Side-chain recognition in a minibinder against a GrpB family protein

The target is a GrpB family protein from the Rhizobium/Agrobacterium group, and the chain considered here may be a single domain of it. Its site combines helices, strands and loops, with charged groups scattered among nonpolar patches.

Target sequence: MRPIRIVDYDPRWPTLFELARDEILSLAPGLVLAIEHIGSTAVPGLAAKPKIDLDAVLIDEAAVSTLSARLATSGFRAHGDPHNDGRLPFTREHEDYGLRLYLCTADNPAHRDRLLFRDHLRRHSQRTAEYEALKRDLAEKANGDWDIYTGGKTDFVAETLRRAAAEQLSRG

The starting design is a helical minibinder of 65 residues: MKRFESLFDAQKLFKEYERIKKENGLTKEEAAVVLYKRVNGGSSSSSPSEAIDWFDEFLEELDSY

Predicted starting complex, target first:
């Protein structure tokens, strides 16, 4: 069972995201609407697993298919869409960090929720500190049981999304 | 309706997994198989490895926050 490793925020993470983004754009000229840094490594100062999560938004489903095929030639492993959520995961491992890339089209609800969560944490340092403390506690308690670690975050993430949605409507 | 379109759908599914696992004294893998059958129909002939892969990817989706 692989240990769950939470490391202090690494200031290289934004640069690693940019390198990955530029590589993906080079594989898909004219097909990408946006590439977003998501997940905990996208929140400055937040300790995280050293895994760079990215969402790439393609112009249409044909573009998703085209980029999917090209990612295979660049060492990405496809995981399919077993939950049929329209957000297709790909992974590639590097020596001291991983990449997890999702391909989707515009208006994907899972993509929207990742942006909402990220942006809320970026604006709310107290909430970010609470998330870090929770993740470190879960990693210790889980003792390598990934379902305990990941499942233990769900209530926090749901509440954060509720707060973010309410904040967005009031600013509106 | 697509599964896991929002975190709230995923939250409900994870709680059902926990309930199945606890109430029946199951391993993670056994509970994932039971959950998979409930979500995708009780007559499914899928292999246990398909259900486990399905559940592991569900956890990865949650971990992308």

At the outset, the binder's first helix lies along a helical stretch of the target from D147 to L161. Its third helix and tail reach the target's loop residues P82 and H83, along with basic residues that include K49, R100 and R114. All structures and outcomes here are computed predictions, untested by experiment. Each step makes one substitution in the running best, initially the starting design, and is compared with it.

The first step, L to N at position 59, is predicted to destabilize the complex. In the binder's third helix, leucine rests against target residues W146, D147 and T150. Asparagine stays against the latter two and forms a hydrogen bond with D147, but leaves W146. The new bond probably fails to repay the loss of nonpolar contact, and leucine stays.

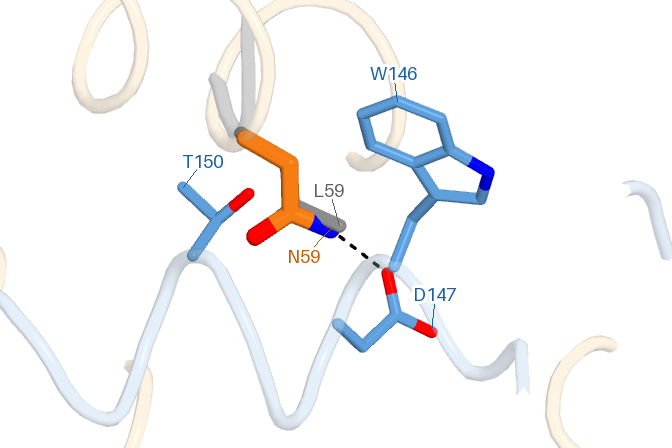
L to N at position 59 beside target W146, D147 and T150, with the old side chain gray, the new one orange and target residues blue. Throughout, dashed lines are the polar contacts of just the one model drawn; a bond that most other predictions lack is treated as absent in the text.

Changing E to D at position 57 is predicted to stabilize the complex. This third-helix glutamate touches target P82 and P89 and forms a salt bridge with R100. Aspartate, one methylene shorter, keeps P82 and exchanges the other partners for packing and a hydrogen bond with target H79. Contacts around target H83 also shift, with binder E61 and L62 gaining some and W54 losing some. The shorter reach may suit this loop better, and D57 enters the running best.

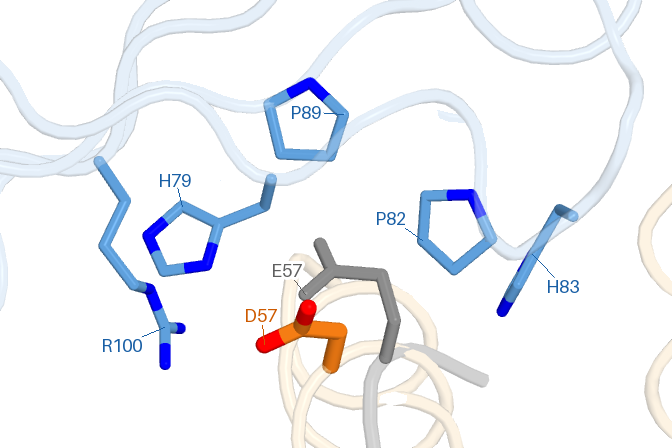
E to D at position 57, with target H79, P82, H83, P89 and R100.

A less stable complex is predicted for E to R at position 5, in the binder's N-terminal loop. Glutamate only grazes target P109, and arginine makes similarly faint contact with target N84 and D85. These contacts do not explain the result, and the substitution is dropped.

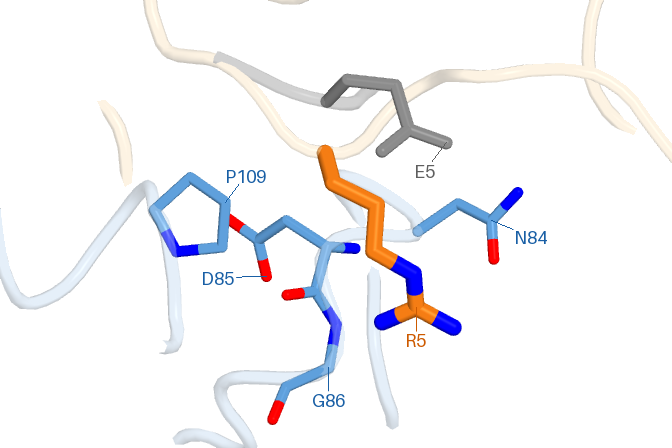
E to R at position 5, with target N84, D85, G86 and P109.

With E to D at position 61, predicted stability is about the same. Either acid at this third-helix position pairs with target R87 and sits near the like charge of target D85. Aspartate adds a salt bridge to target R114 but gives up contact with Y102, changes that may offset each other. The running best keeps glutamate.

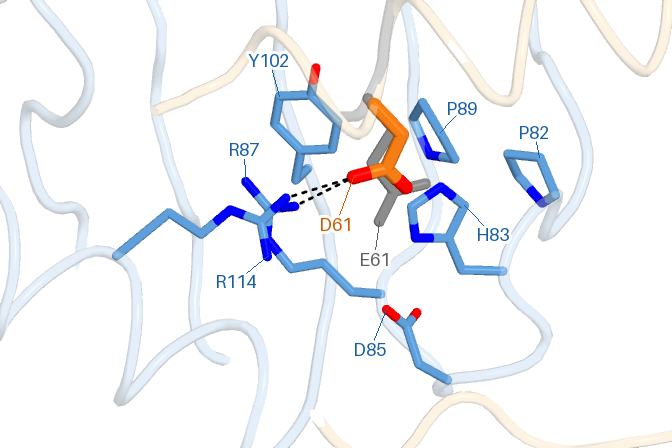
E to D at position 61, among target H83, D85, R87, Y102 and R114.

The substitution F to Q at position 14 is predicted to destabilize the complex greatly. From the first helix, phenylalanine lies over target D147 and G151, whereas glutamine touches only G151. A glycine leaves the surface of a helix open to a broad, flat ring, and a flexible amide is probably a poor replacement for that cover. Binder D57 also loses its hold on target H79. Phenylalanine is retained.

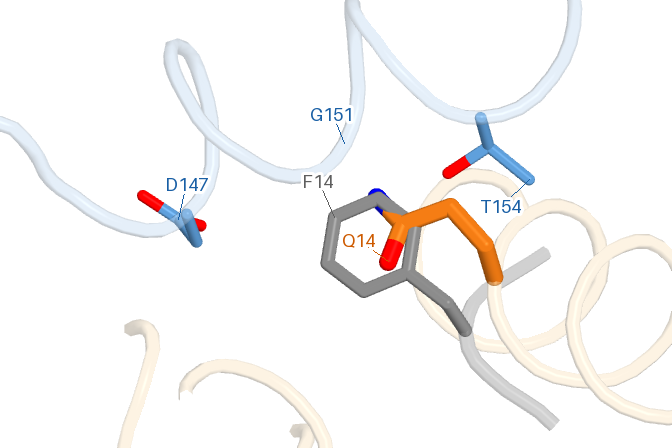
F to Q at position 14, facing target D147, G151 and T154.

Also in the first helix, A to I at position 10 leaves predicted stability essentially unchanged. Alanine scarcely reaches target H83, while the larger isoleucine settles against it. Added contact does not necessarily bring added stability, and alanine stays.

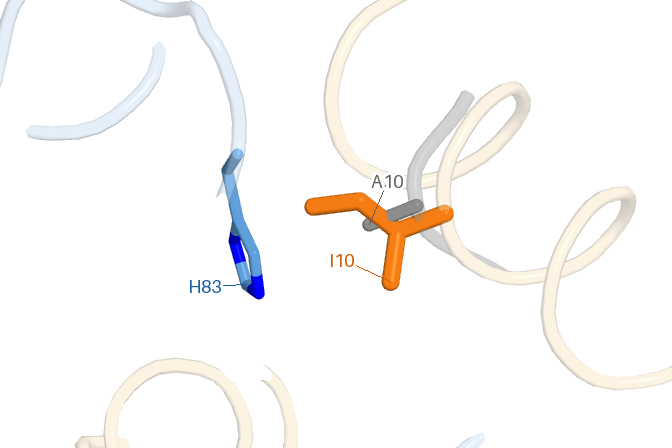
A to I at position 10, next to target H83.

The step from L to Y at position 7 is predicted to stabilize the complex greatly. Leucine, in the first helix, sits on a nonpolar patch formed by target V157, A158 and L161. Tyrosine keeps this patch and extends to target T154, while its backbone forms a hydrogen bond with target D113. Binder Q11 also gains a hydrogen bond to the backbone of T154. The larger ring plausibly fills the space more fully and seats the helix better. Y7 joins D57 in the running best.

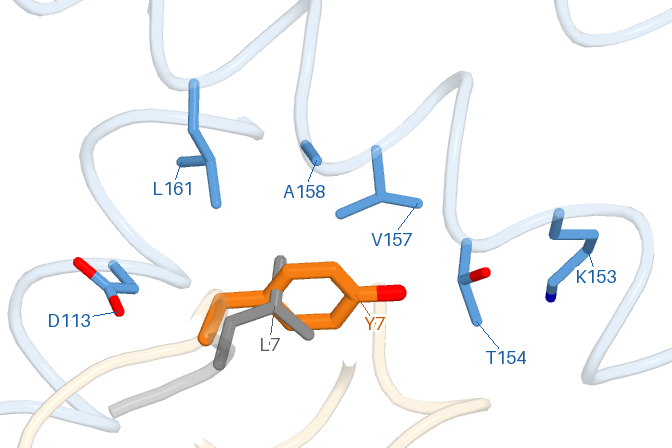
L to Y at position 7, with target D113, T154, V157, A158 and L161.

Tried again with Y7 in place, E to R at position 5 has no appreciable effect on predicted stability. Glutamate brushes target P109 and R112, whereas arginine lies against target H83 and forms hydrogen bonds with the backbone there and at N84. Binder M1 and R3 lose contacts with the same target loop, so the rearrangement may be an even trade. Glutamate stays, but the repeat suggests that a substitution's effect can depend on the surrounding design.

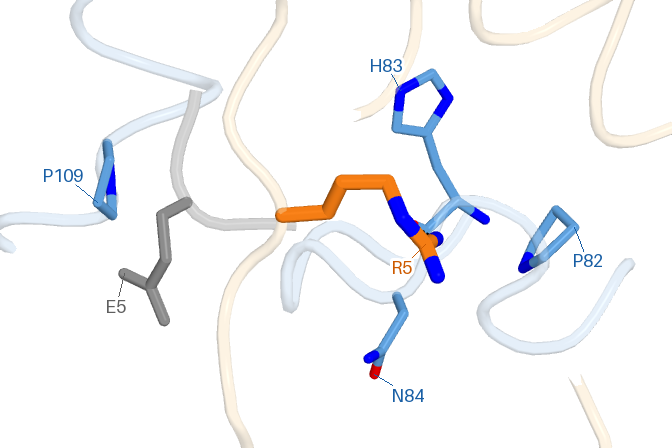
E to R at position 5, with target P82, H83, N84 and P109.

A large destabilization is predicted for Y to M at position 7. Methionine still covers target V157, A158 and L161, much as leucine does, but the contact with target T154 and the bond to D113 disappear. So does the bond from binder Q11 to the T154 backbone. A long, flexible nonpolar chain seems unable to stand in for the ring, and tyrosine remains.

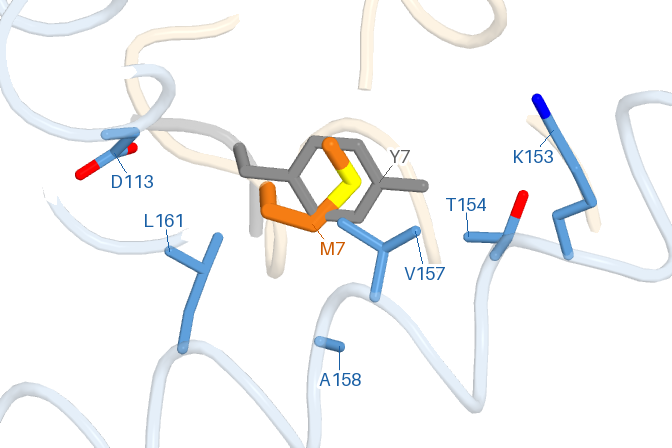
Y to M at position 7, with target D113, T154, V157, A158 and L161.

In the N-terminal loop, S to R at position 6 is predicted to be roughly neutral. Serine hardly meets target D113, while arginine lies against it and forms a salt bridge. The cost of ordering a long side chain and stripping water from both charges may cancel the attraction. The substitution is not carried forward.

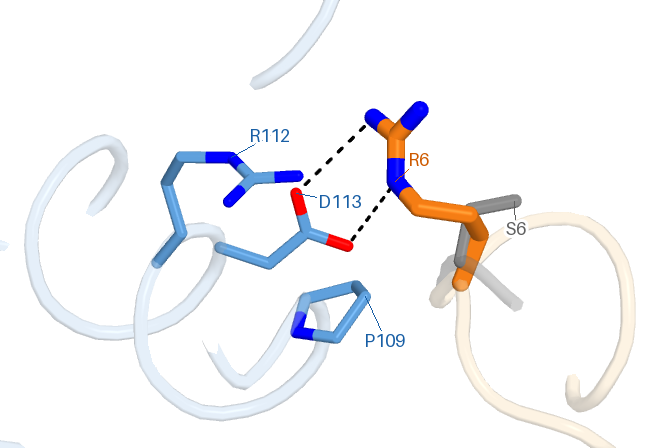
S to R at position 6, near target P109, R112 and D113.

Substituting Y to I at position 7 is predicted to destabilize the complex severely. Isoleucine holds the target patch of V157, A158 and L161 but loses T154 and D113, and binder Q11 again loses its bond to the target backbone. Leucine, methionine and isoleucine thus share a shortfall, which suggests that tyrosine's advantage lies in reaching beyond the patch. The running best keeps Y7.

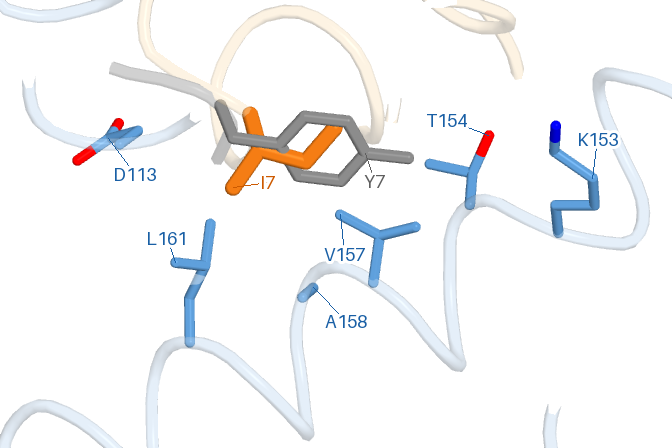
Y to I at position 7, with target D113, T154, V157, A158 and L161.

Predicted stability hardly moves with M to K at position 1. Methionine leans on target H83 and bonds through its backbone to target N84, while lysine finds no lasting partner. These contacts at the chain's end appear to contribute little. Methionine is left in place.

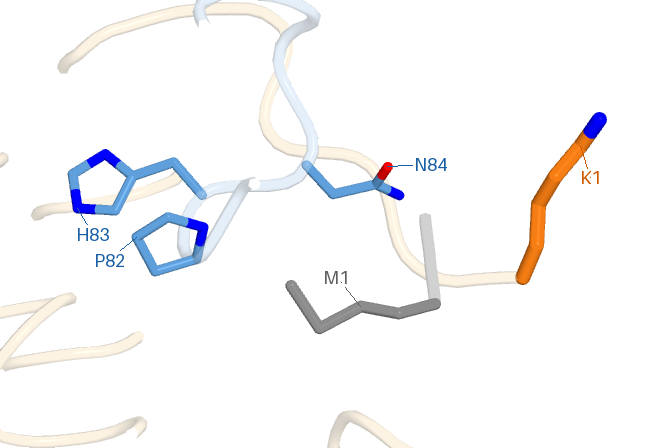
M to K at position 1, near target P82, H83 and N84.

The step from E to V at position 5 is predicted neither to stabilize nor to destabilize the complex. Glutamate's marginal contact with target P109 and R112 gives way to equally marginal contact with target H83, N84 and D85. Neither side chain seems engaged enough for the loss of charge to matter, and valine is not adopted.

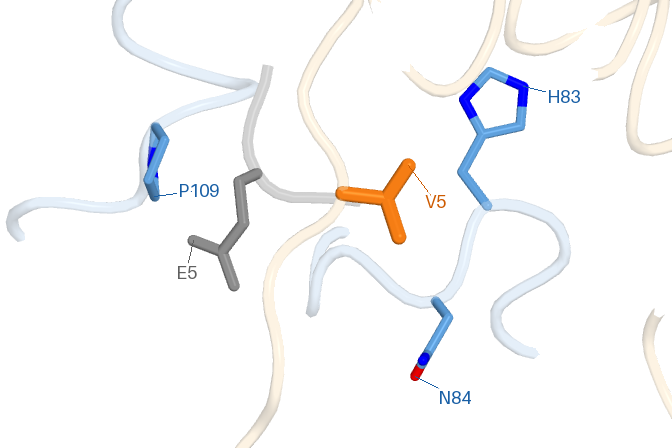
E to V at position 5, with target H83, N84 and P109.

For F to Y at position 55, in the third helix, the prediction is a complex of similar stability. Phenylalanine only skims target D147, while tyrosine lies against it and forms a hydrogen bond. However, binder K21 loses its salt bridge to that aspartate, and binder L59 loses contact with it too. The new hydroxyl may simply compete for a group that is already well served, and phenylalanine stays.

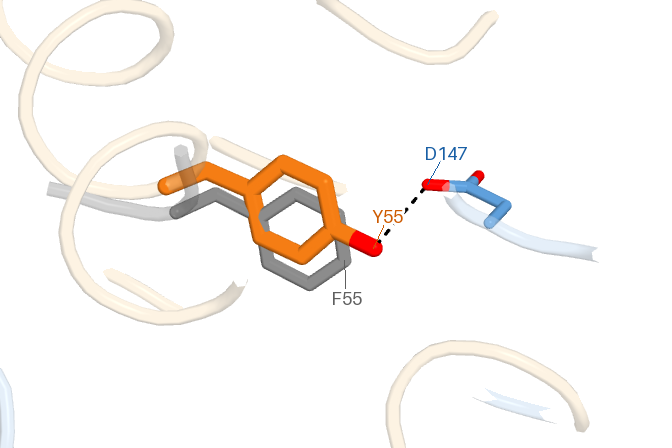
F to Y at position 55, beside target D147.

Changing E to F at position 5 makes little difference to predicted stability. The ring rests on target D85, in place of glutamate's slight contact with target P109 and R112, while binder M1 loses its bond to target N84. Aromatic bulk apparently offers no net benefit at this loop position, and the running best is unchanged.

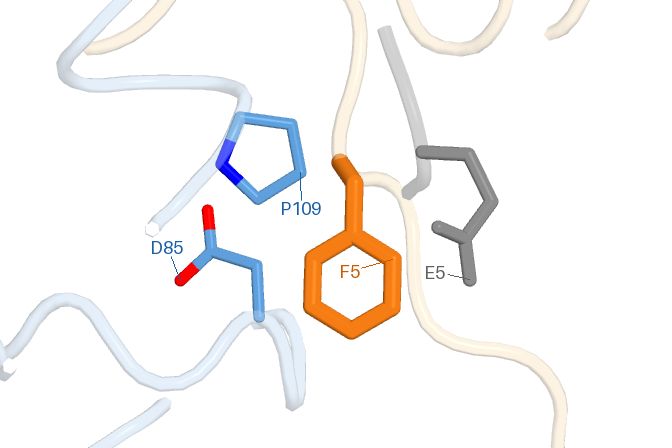
E to F at position 5, with target D85 and P109.

The substitution F to M at position 58 is predicted to destabilize the complex. This third-helix phenylalanine lies against target H83, and its backbone forms a hydrogen bond with the same residue. Methionine keeps no consistent contact with the target, and the bonds from binder W54 to target P82 and from binder Y7 to target D113 are lost as well. The rigid ring may help to locate the helix against the target loop, and it is retained.

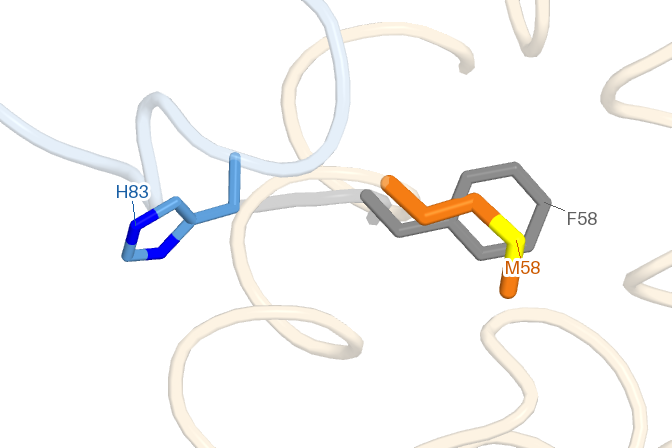
F to M at position 58, beside target H83.

With F to S at position 58, the predicted effect is destabilizing. Serine makes only glancing contact with target H83, without phenylalanine's packing or backbone hydrogen bond. Since a small polar residue and a flexible nonpolar one both fall short, the histidine probably favors an aromatic neighbor. Phenylalanine stays.

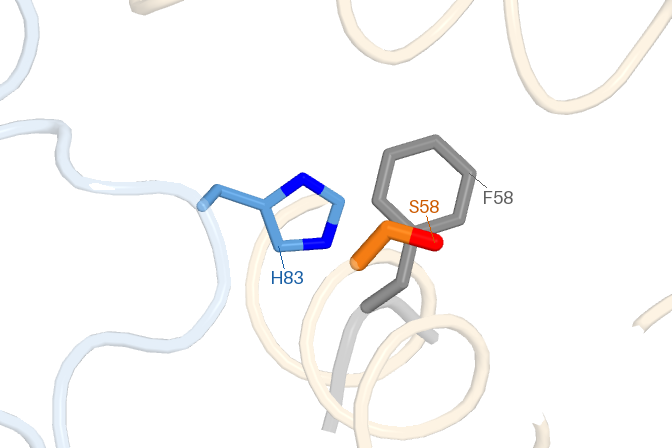
F to S at position 58, beside target H83.

The best design overall carries E to D at position 57 and L to Y at position 7. It is predicted to form a far more stable complex than the starting design, and its interface is modelled with confidence.

Final sequence: MKRFESYFDAQKLFKEYERIKKENGLTKEEAAVVLYKRVNGGSSSSSPSEAIDWFDDFLEELDSY

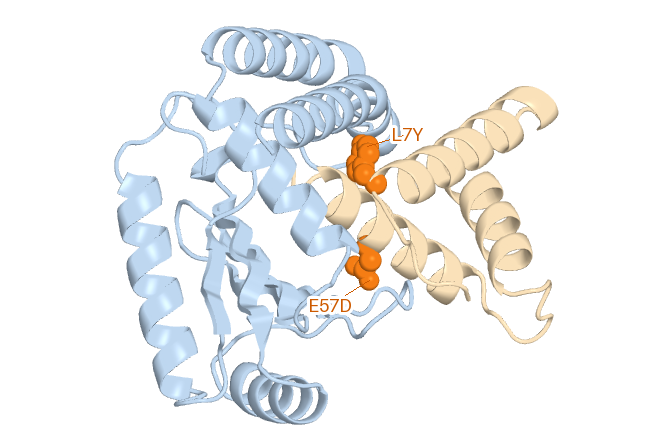
The whole final complex, with the target pale blue, the binder pale orange and the changed binder side chains Y7 and D57 as orange spheres.

The predictions favor a binder that presents aromatic side chains from its helices. Binder position 7 does best with tyrosine, which spans target T154 as well as V157, A158 and L161, although the steps do not separate the role of its ring from that of its hydroxyl. Position 14 favors phenylalanine over target D147 and G151, and position 58 favors phenylalanine against target H83. Alongside these, the short acid at binder position 57 suits target H79, and leucine at position 59 preserves nonpolar contact with target W146.

The predictions argue against aliphatic side chains at position 7, polar amides at 14 and 59, and removal of the ring at 58. Either acid serves at position 61. Extra bulk at position 10, another hydrogen bond to target D147 and the substitutions tried in the binder's N-terminal loop bring no predicted gain, so a new contact is best weighed against whatever it displaces.